Designing a minibinder against a cyanobacterial S23 ribosomal protein

The target is an S23 ribosomal protein from Cyanobacteriota, or possibly one domain of it. Its site spans helices and adjoining loops, where several leucines lie among acidic side chains.

Target sequence: MTEFRNIPEWEKAHELIVAVYQVTGDFPDDELLGLTQQIRLAAAAIPIKIAQGCDRDDREAQLDFLQLAKDAAIEVEYYLLLCYELELLQSSSYDRVVSDVVEVKELLTNKIDKLSRNF

Starting binder, 73 residues: SEEEDRRLLEEIAAKMFEAIERGEFEGLSARETYRQFVREIKKAGLEGTELGQKAQIDFAIAYVLWRRAKAAQ

Modelled complex:
């Protein structure tokens, strides 16, 4: 069983959660609870799905969980765009966190591609 | 009931958009306008419910699209 704490995509996804909590911590919580909660839930799903995939011995299940993690990353990316368009995030914060999401997506895509090509 | 809550949320969103289209929010930022929608959901007691959270996301999407369309005119 692979230890997920040493996996690059997990490590980056975990760092992304921290970044998401930091930027959404400046939101007026009593007035933006739903949006803040949805973004944080989507971000948390990424490392959780990666960890679930690491626990599987079956390649198809591993790929399924990695795809679910990637889907959650895309959801985070979209929510970040909404926050930016609603003027809840400054450009610098948006650019930085989106860059983190893009890196997570690239790591996941590369892992999915490698795992899919192995016989 | 869940159906009654859904209908109330739809009514709140519709009334909010009518006010936006009438220009009642033209002096406010996008952030302030969105916060007002969240306040209306909170007044209805639905802010923390799954339906209320979905309504907030749905409104965010619709409002961003409306702003883009308005800017294009």
């Amino acid at each position: 069983m692979t230890e997920f704490r040493n996996i690059p995509e997990w490590e980056k996804a975990h760092e992304l959660i921290v970044a998401v909590y930091q930027v959404t911590g400046d939101f007026p919580d009593d007035e933006l609870l739903g949006l803040t909660q949805q973004i944080r839930l989507a971000a948390a799903a990424i490392p959780i799905k990666i960890a679930q995939g690491c626990d599987r011995d079956d390649r198809e299940a591993q790929l399924d969980f990695l795809q679910l993690a990637k889907d959650a990353a895309i959801e985070v990316e979209y929510y970040l765009l909404l926050c930016y368009e609603l003027e809840l995030l400054q450009s610098s914060s948006y650019d930085r966190v989106v860059s983190d999401v893009v890196e997570v997506k690239e790591l996941l895509t590369n892992k999915i591609d490698k795992l899919s090509r192995n016989f | 009931s869940e159906e009654e809550d859904r209908r109330l949320l739809e009514e709140i969103a519709a009334k909010m958009f009518e006010a936006i289209e009438r220009g009642e929010f033209e002096g406010l930022s996008a952030r302030e306008t969105y916060r007002q929608f969240v306040r209306e959901i909170k007044k209805a007691g639905l802010e923390g419910t799954e339906l209320g959270q979905k309504a907030q996301i749905d409104f965010a999407i619709a409002y961003v699209l409306w702003r883009r369309a308005k800017a294009a005119q």

At the start, the binder's second and third helices cover target Leu35, Leu82 and Leu86, while its arginines pair with target Glu31, Glu85 and Glu87. All structures and outcomes here come from computation, not experiment. Each design makes one or more changes to the best binder so far, called the parent.

1. Would V38I+Q56I leave the binder holding the target any differently from the starting design? Prediction: Yes, more strongly, and this becomes the parent. In helix 2, binder Val38 rests against target Glu31, whereas Ile38 only grazes target Asp30 and Leu33. In helix 3, binder Ile56 settles against target Gly34, which glutamine merely brushes. Binder Tyr34 also gains a hydrogen bond to the target Leu35 backbone. Added nonpolar surface may help, but neither change can be credited alone.

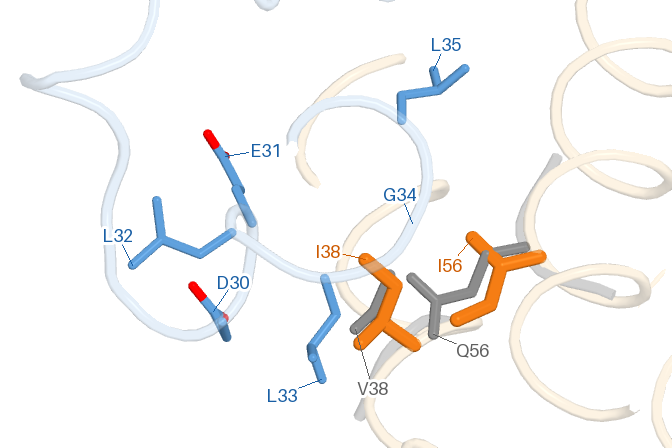
V38I+Q56I, with old side chains gray, new ones orange and target residues Asp30 through Leu35 blue. The close-ups each come from a single predicted structure, whose polar contacts are dashed; only those that persist from model to model count as bonds in the text.

2. In your opinion, does E47L push affinity up or down? Prediction: Neither direction, it seems, so the parent stays. This binder loop position touches target Leu33 as either glutamate or leucine. A nonpolar partner might seem the better match, but binder Lys42 loses its own contact with that leucine and binder Arg39 loses a salt bridge to target Asp30, perhaps cancelling any benefit.

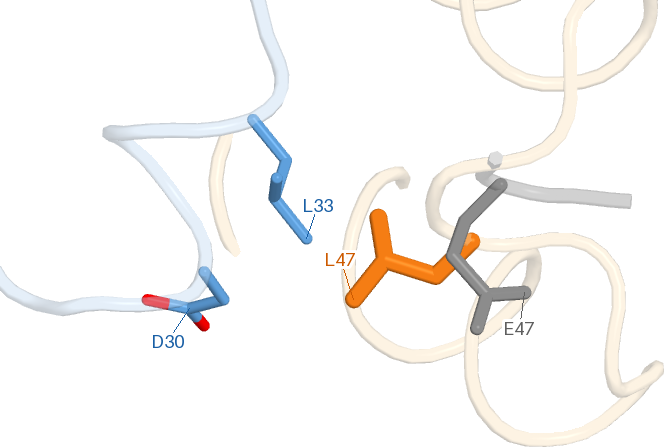
E47L beside target Asp30 and Leu33.

3. Does R35M compromise binding? Prediction: It doesn't; it strengthens it, and the change is kept. In helix 2, binder Arg35 forms salt bridges with target Asp30 and Glu31. Methionine gives these up and lies against both residues and target Pro28, while binder Tyr34 moves its hydrogen bond to target Glu31. Close fit by a flexible, nonpolar chain appears to be worth more here than charge pairing.

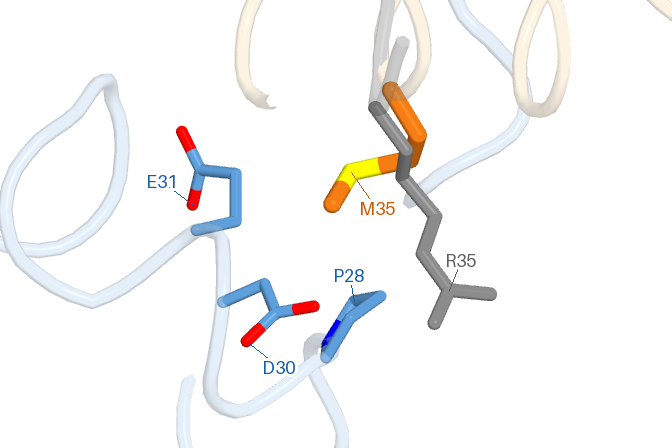
R35M with target Pro28, Asp30 and Glu31.

4. Would the A30K+R31Y design be a stronger or a weaker candidate for binding? Prediction: Weaker, it seems, and the parent stands. In helix 2, binder Ala30 fits against target Leu86 and Glu87; lysine loses the leucine contact and hydrogen bonds to the target Glu85 backbone. Binder Tyr31 keeps arginine's backbone hydrogen bond to target Leu86 and adds one to target Glu87, but no longer lies against that glutamate. Either change could be responsible.

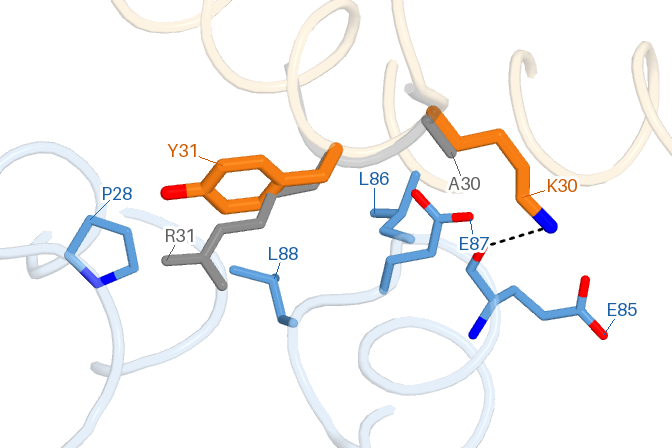
A30K+R31Y with target Pro28 and Glu85 through Leu88.

5. If we introduce Y34E+E47L, should we expect the binder to improve? Prediction: No, expect a steep decline; the parent stays. Binder Tyr34, in helix 2, nestles among target Leu35, Leu86 and Leu88 and hydrogen bonds to target Glu31. The new design cannot be placed reliably on the target, so its contacts are unknown. Since the loop change E47L is neutral in design 2, the likely cause is Y34E, which would put a negative charge among leucines and beside another glutamate.

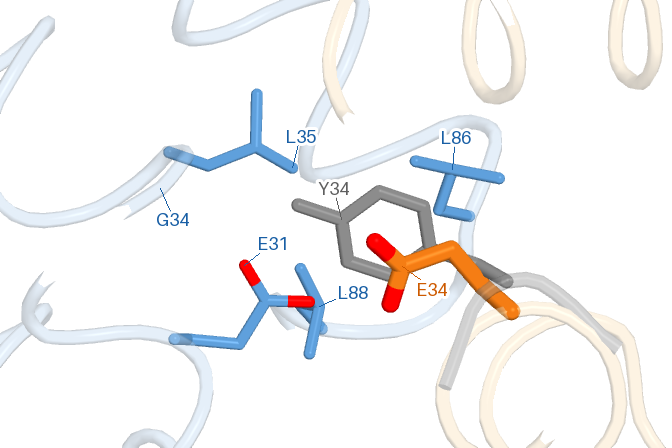
Y34E with target Glu31, Leu35, Leu86 and Leu88.

6. Would M35R+I61V bind any differently from the parent? Prediction: Yes, more weakly, so neither change is kept. Binder Arg35 regains its salt bridges to target Asp30 and Glu31, while binder Tyr34 loses its hydrogen bond to that glutamate. In helix 3, the shorter Val61 scarcely reaches target Tyr78 and Leu82, which isoleucine covers. Undoing design 3 probably contributes, and the valine's share is unknown.

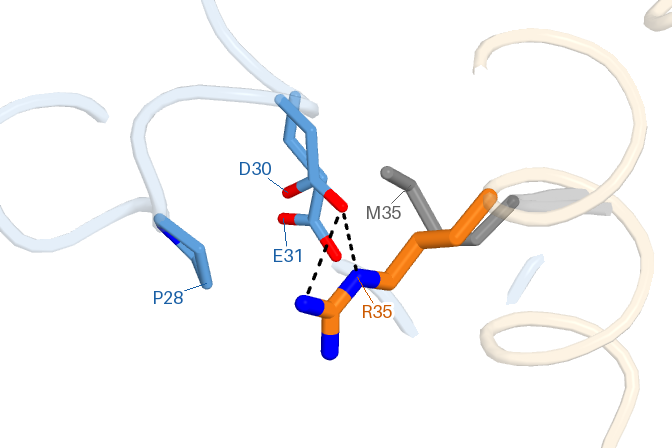
M35R near target Pro28, Asp30 and Glu31.

7. Would you say R31I+Y34L moves affinity up or down? Prediction: Down, by a large margin, and the parent remains. Binder Ile31 keeps the backbone hydrogen bond to target Leu86 but loses arginine's contacts with target Pro28 and Glu87. Binder Leu34 touches only target Leu86, giving up tyrosine's hold on target Glu31, Leu35 and Leu88. Both helix 2 replacements seem too short to span this surface, though their effects cannot be separated.

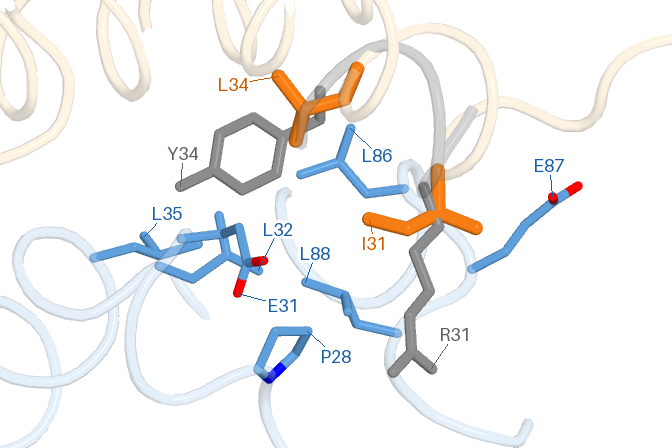
R31I+Y34L with target Pro28, Glu31, Leu35 and Leu86 through Leu88.

8. Can you tell me if I57F compromises binding? Prediction: Yes, severely, and it is dropped. Binder Ile57, in helix 3, sits against target Leu35 and Gln38. Phenylalanine keeps both and adds target Tyr79, yet binder Tyr34 loses its contacts with target Glu31 and Leu88, hydrogen bond included. The ring may be too bulky, disturbing the fit of its neighbours.

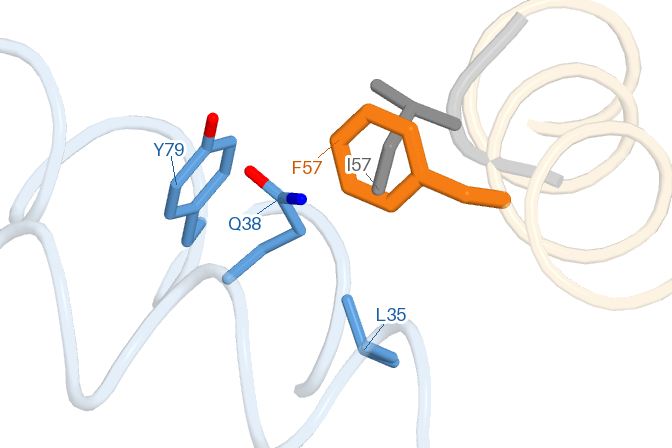
I57F among target Leu35, Gln38 and Tyr79.

9. Would R31K make a stronger or a weaker candidate? Prediction: Neither; it seems equivalent, and the parent keeps Arg31. Like arginine, lysine lies along target Pro28, Glu87 and Leu88 and preserves the backbone hydrogen bond to target Leu86. Either long, positively charged side chain appears to suit this part of helix 2.

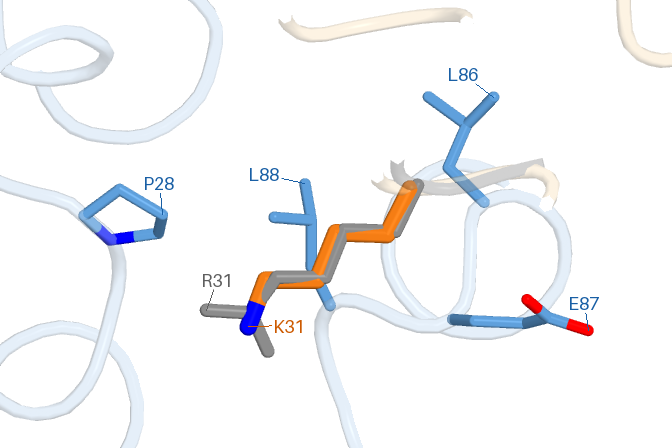
R31K with target Pro28, Leu86, Glu87 and Leu88.

10. Should we expect G27K+I56T to improve the binder? Prediction: No, expect no meaningful difference; the parent stays. Binder position 27 is in a loop and makes no lasting target contact as glycine or lysine. In helix 3, Thr56 touches target Gly34 more lightly than isoleucine does. This suggests that the contact matters little, or that threonine's similar branched shape is enough.

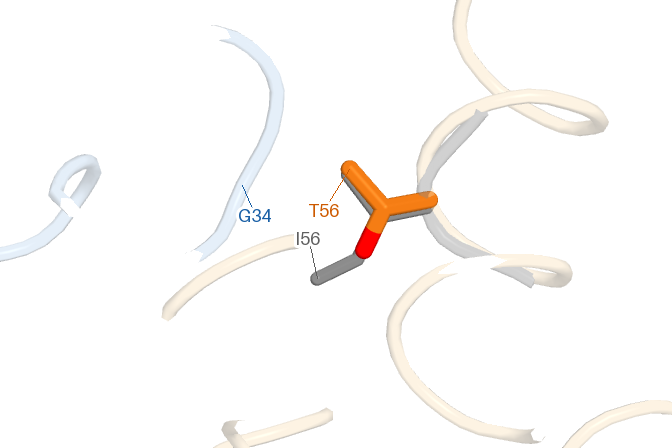
I56T beside target Gly34.

11. Would G48R leave the binder engaging the target any differently? Prediction: Yes, more strongly, and this design becomes the parent. Gly48, in a binder loop, hardly reaches target Leu33. Arginine lies against that leucine, while binder Glu47 loses contact with it. No new salt bridge appears, so the gain plausibly comes from arginine's long hydrocarbon stem covering the leucine.

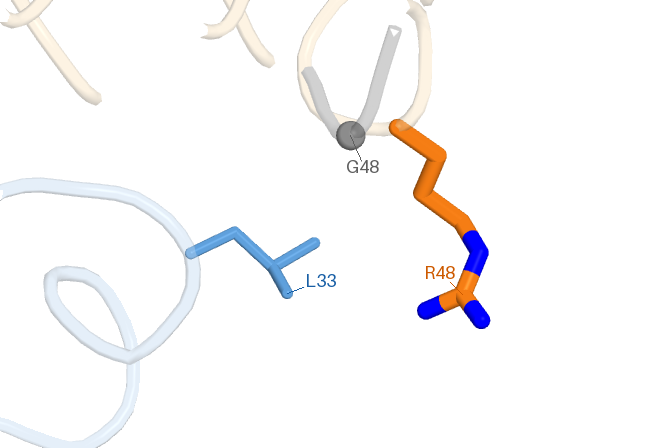
G48R beside target Leu33.

12. In your view, does M35A push affinity up or down? Prediction: Sharply down, so Met35 stays. Binder Ala35 retains contact with target Glu31 but cannot reach target Pro28 or Asp30. Binder Tyr34 also trades its hydrogen bond with target Glu31 for one to the target Leu35 backbone. Methionine seems both to fill this patch and to support the neighbouring tyrosine's position.

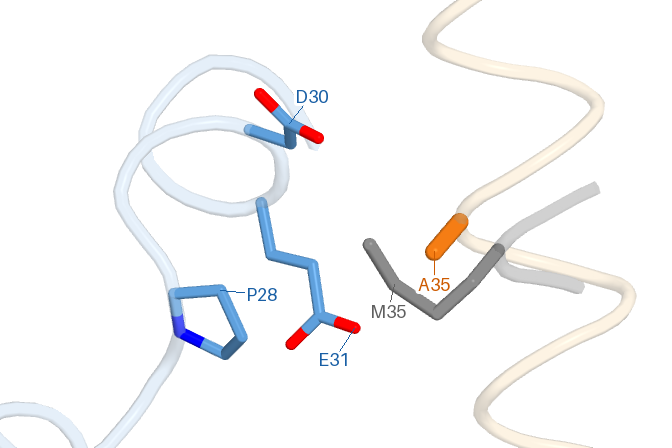
M35A with target Pro28, Asp30 and Glu31.

13. Does I56L compromise binding? Prediction: Yes, binding is compromised, and the parent is unchanged. In helix 3, binder Leu56 sits more closely against target Gly34, which isoleucine only skims in this parent, but binder Tyr34 loses touch with target Leu88. Given that threonine is tolerated in design 10, branching near the backbone may suit this position, though the contacts do not settle it.

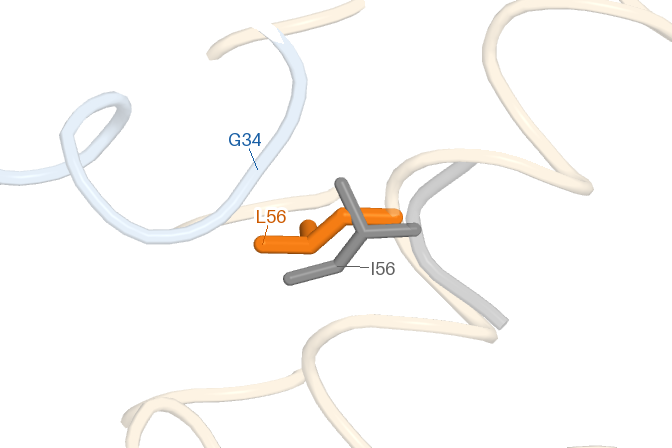
I56L next to target Gly34.

14. Would M35H+I61W be a stronger or a weaker candidate? Prediction: Much weaker, it seems, and both changes are discarded. Binder His35 hydrogen bonds to target Glu31 but loses methionine's contacts with target Pro28 and Asp30, and binder Tyr34 lets go of the glutamate. Binder Trp61 still meets target Tyr78 and Leu82, adding a hydrogen bond to the former. The new bonds apparently fail to offset a poorer fit, which could stem from either ring.

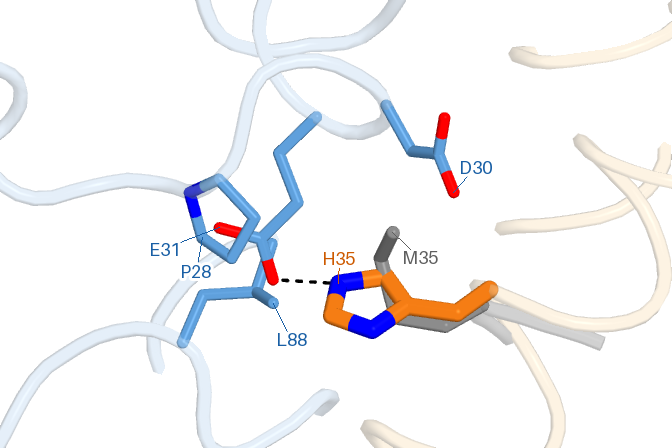
M35H with target Pro28, Asp30, Glu31 and Leu88.

15. If we introduce I38H, should we expect an improvement? Prediction: No, expect a decline, so Ile38 is retained. In the parent, this helix 2 isoleucine leans on target Asp30 and Glu31. Histidine hydrogen bonds to the aspartate's backbone and to the glutamate, but fits closely against only the latter. Those bonds may not repay the cost of taking polar groups out of water.

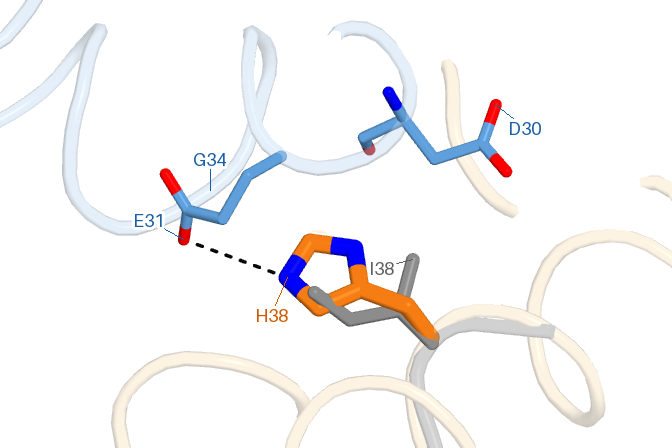
I38H near target Asp30, Glu31 and Gly34.

16. Would R68I bind the target any differently from the parent? Prediction: Yes, more weakly, and it is not kept. Binder Arg68, toward the end of helix 3, forms a salt bridge with target Glu85, whereas isoleucine finds no consistent partner. Other contacts hold, so the missing charge pair is the likely explanation.

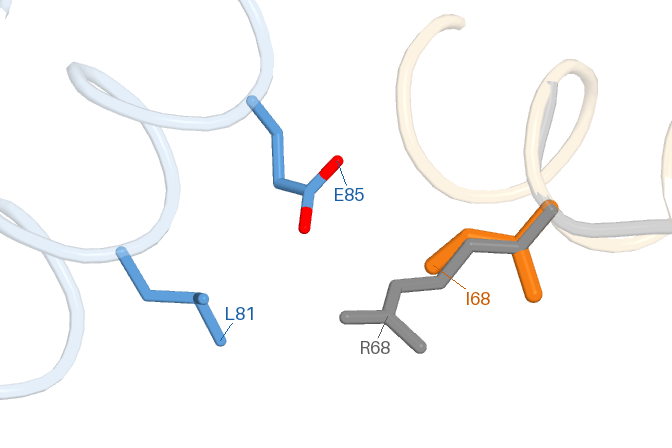
R68I with target Leu81 and Glu85.

17. Do you think R31F+R68E sends affinity up or down? Prediction: Down, and the parent stands. Binder Phe31 still touches target Pro28 and Leu88, but its backbone hydrogen bonds to target Glu87 instead of Leu86, and binder Ala30 loses its own bond to that glutamate. Binder Glu68 replaces the salt bridge to target Glu85 with a like charge nearby. Design 16 suggests that losing Arg68 contributes; the phenylalanine's share is uncertain.

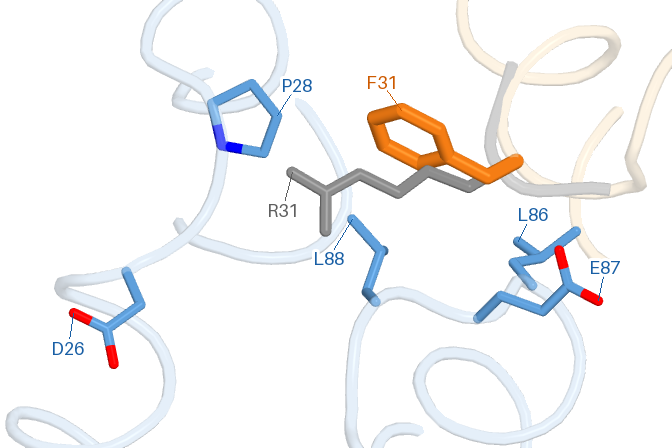
R31F with target Asp26, Pro28 and Leu86 through Leu88.

18. Does R31K compromise binding in the parent that carries Arg48? Prediction: No, binding is intact but no better, so Arg31 stays. Binder Lys31 again reproduces the contacts with target Pro28, Glu87 and Leu88 and the backbone hydrogen bond to target Leu86, in agreement with design 9.

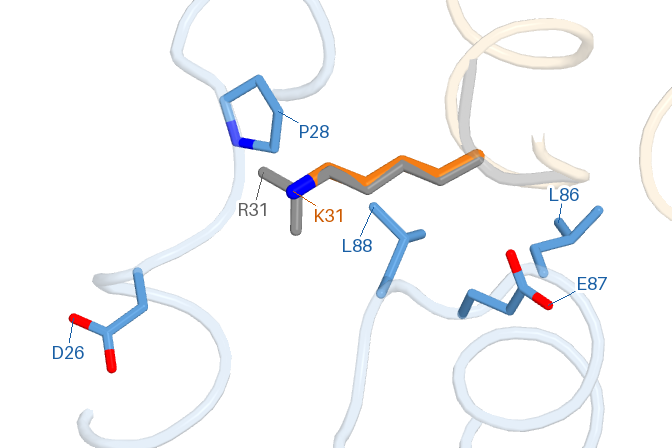
R31K beside target Asp26, Pro28 and Leu86 through Leu88.

The best overall is design 11, which carries R35M+V38I+G48R+Q56I. It is predicted to bind far better than the start, and its interface is modelled with confidence.

Final sequence: SEEEDRRLLEEIAAKMFEAIERGEFEGLSARETYMQFIREIKKAGLERTELGQKAIIDFAIAYVLWRRAKAAQ

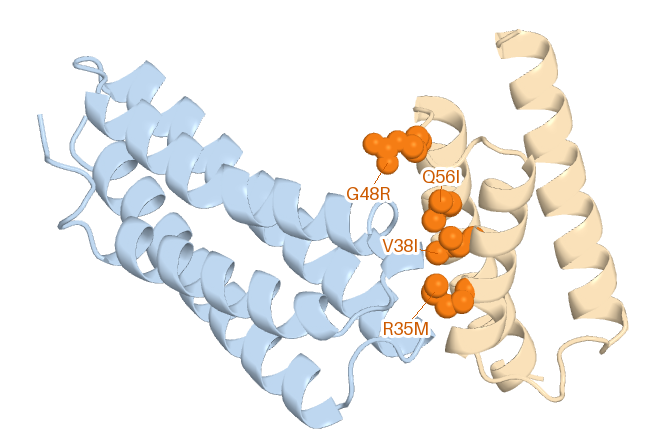
The whole final complex, with the target pale blue, the binder pale orange and the side chains of R35M+V38I+G48R+Q56I as orange spheres.

What does this target want from a binder? In helix 2, the predictions favor a tyrosine at binder position 34, spanning target Leu35, Leu86 and Leu88 and hydrogen bonding to target Glu31. Beside it they favor nonpolar side chains, methionine at 35 and isoleucine at 38, even though these face the acidic target Asp30 and Glu31. Binder position 31 takes arginine or lysine, with its backbone bonded to target Leu86 and the small binder Ala30 next door.

Further along the binder, the predictions favor arginine at 48 to cover target Leu33, isoleucine at 57 against target Leu35 and Gln38, and arginine at 68 to pair with target Glu85. Isoleucine or threonine serves at binder position 56. Binder Ile61 covers target Tyr78 and Leu82, although its replacements are only seen alongside other changes.

The predictions disfavor shortening binder residue 35 or putting a charge there, and probably the same at 34. They also count against phenylalanine at 57, leucine at 56, histidine at 38 and loss of the positive charge at 68. An added hydrogen bond or contact tends to bring no predicted gain when it costs the close fit around binder Tyr34 and Met35.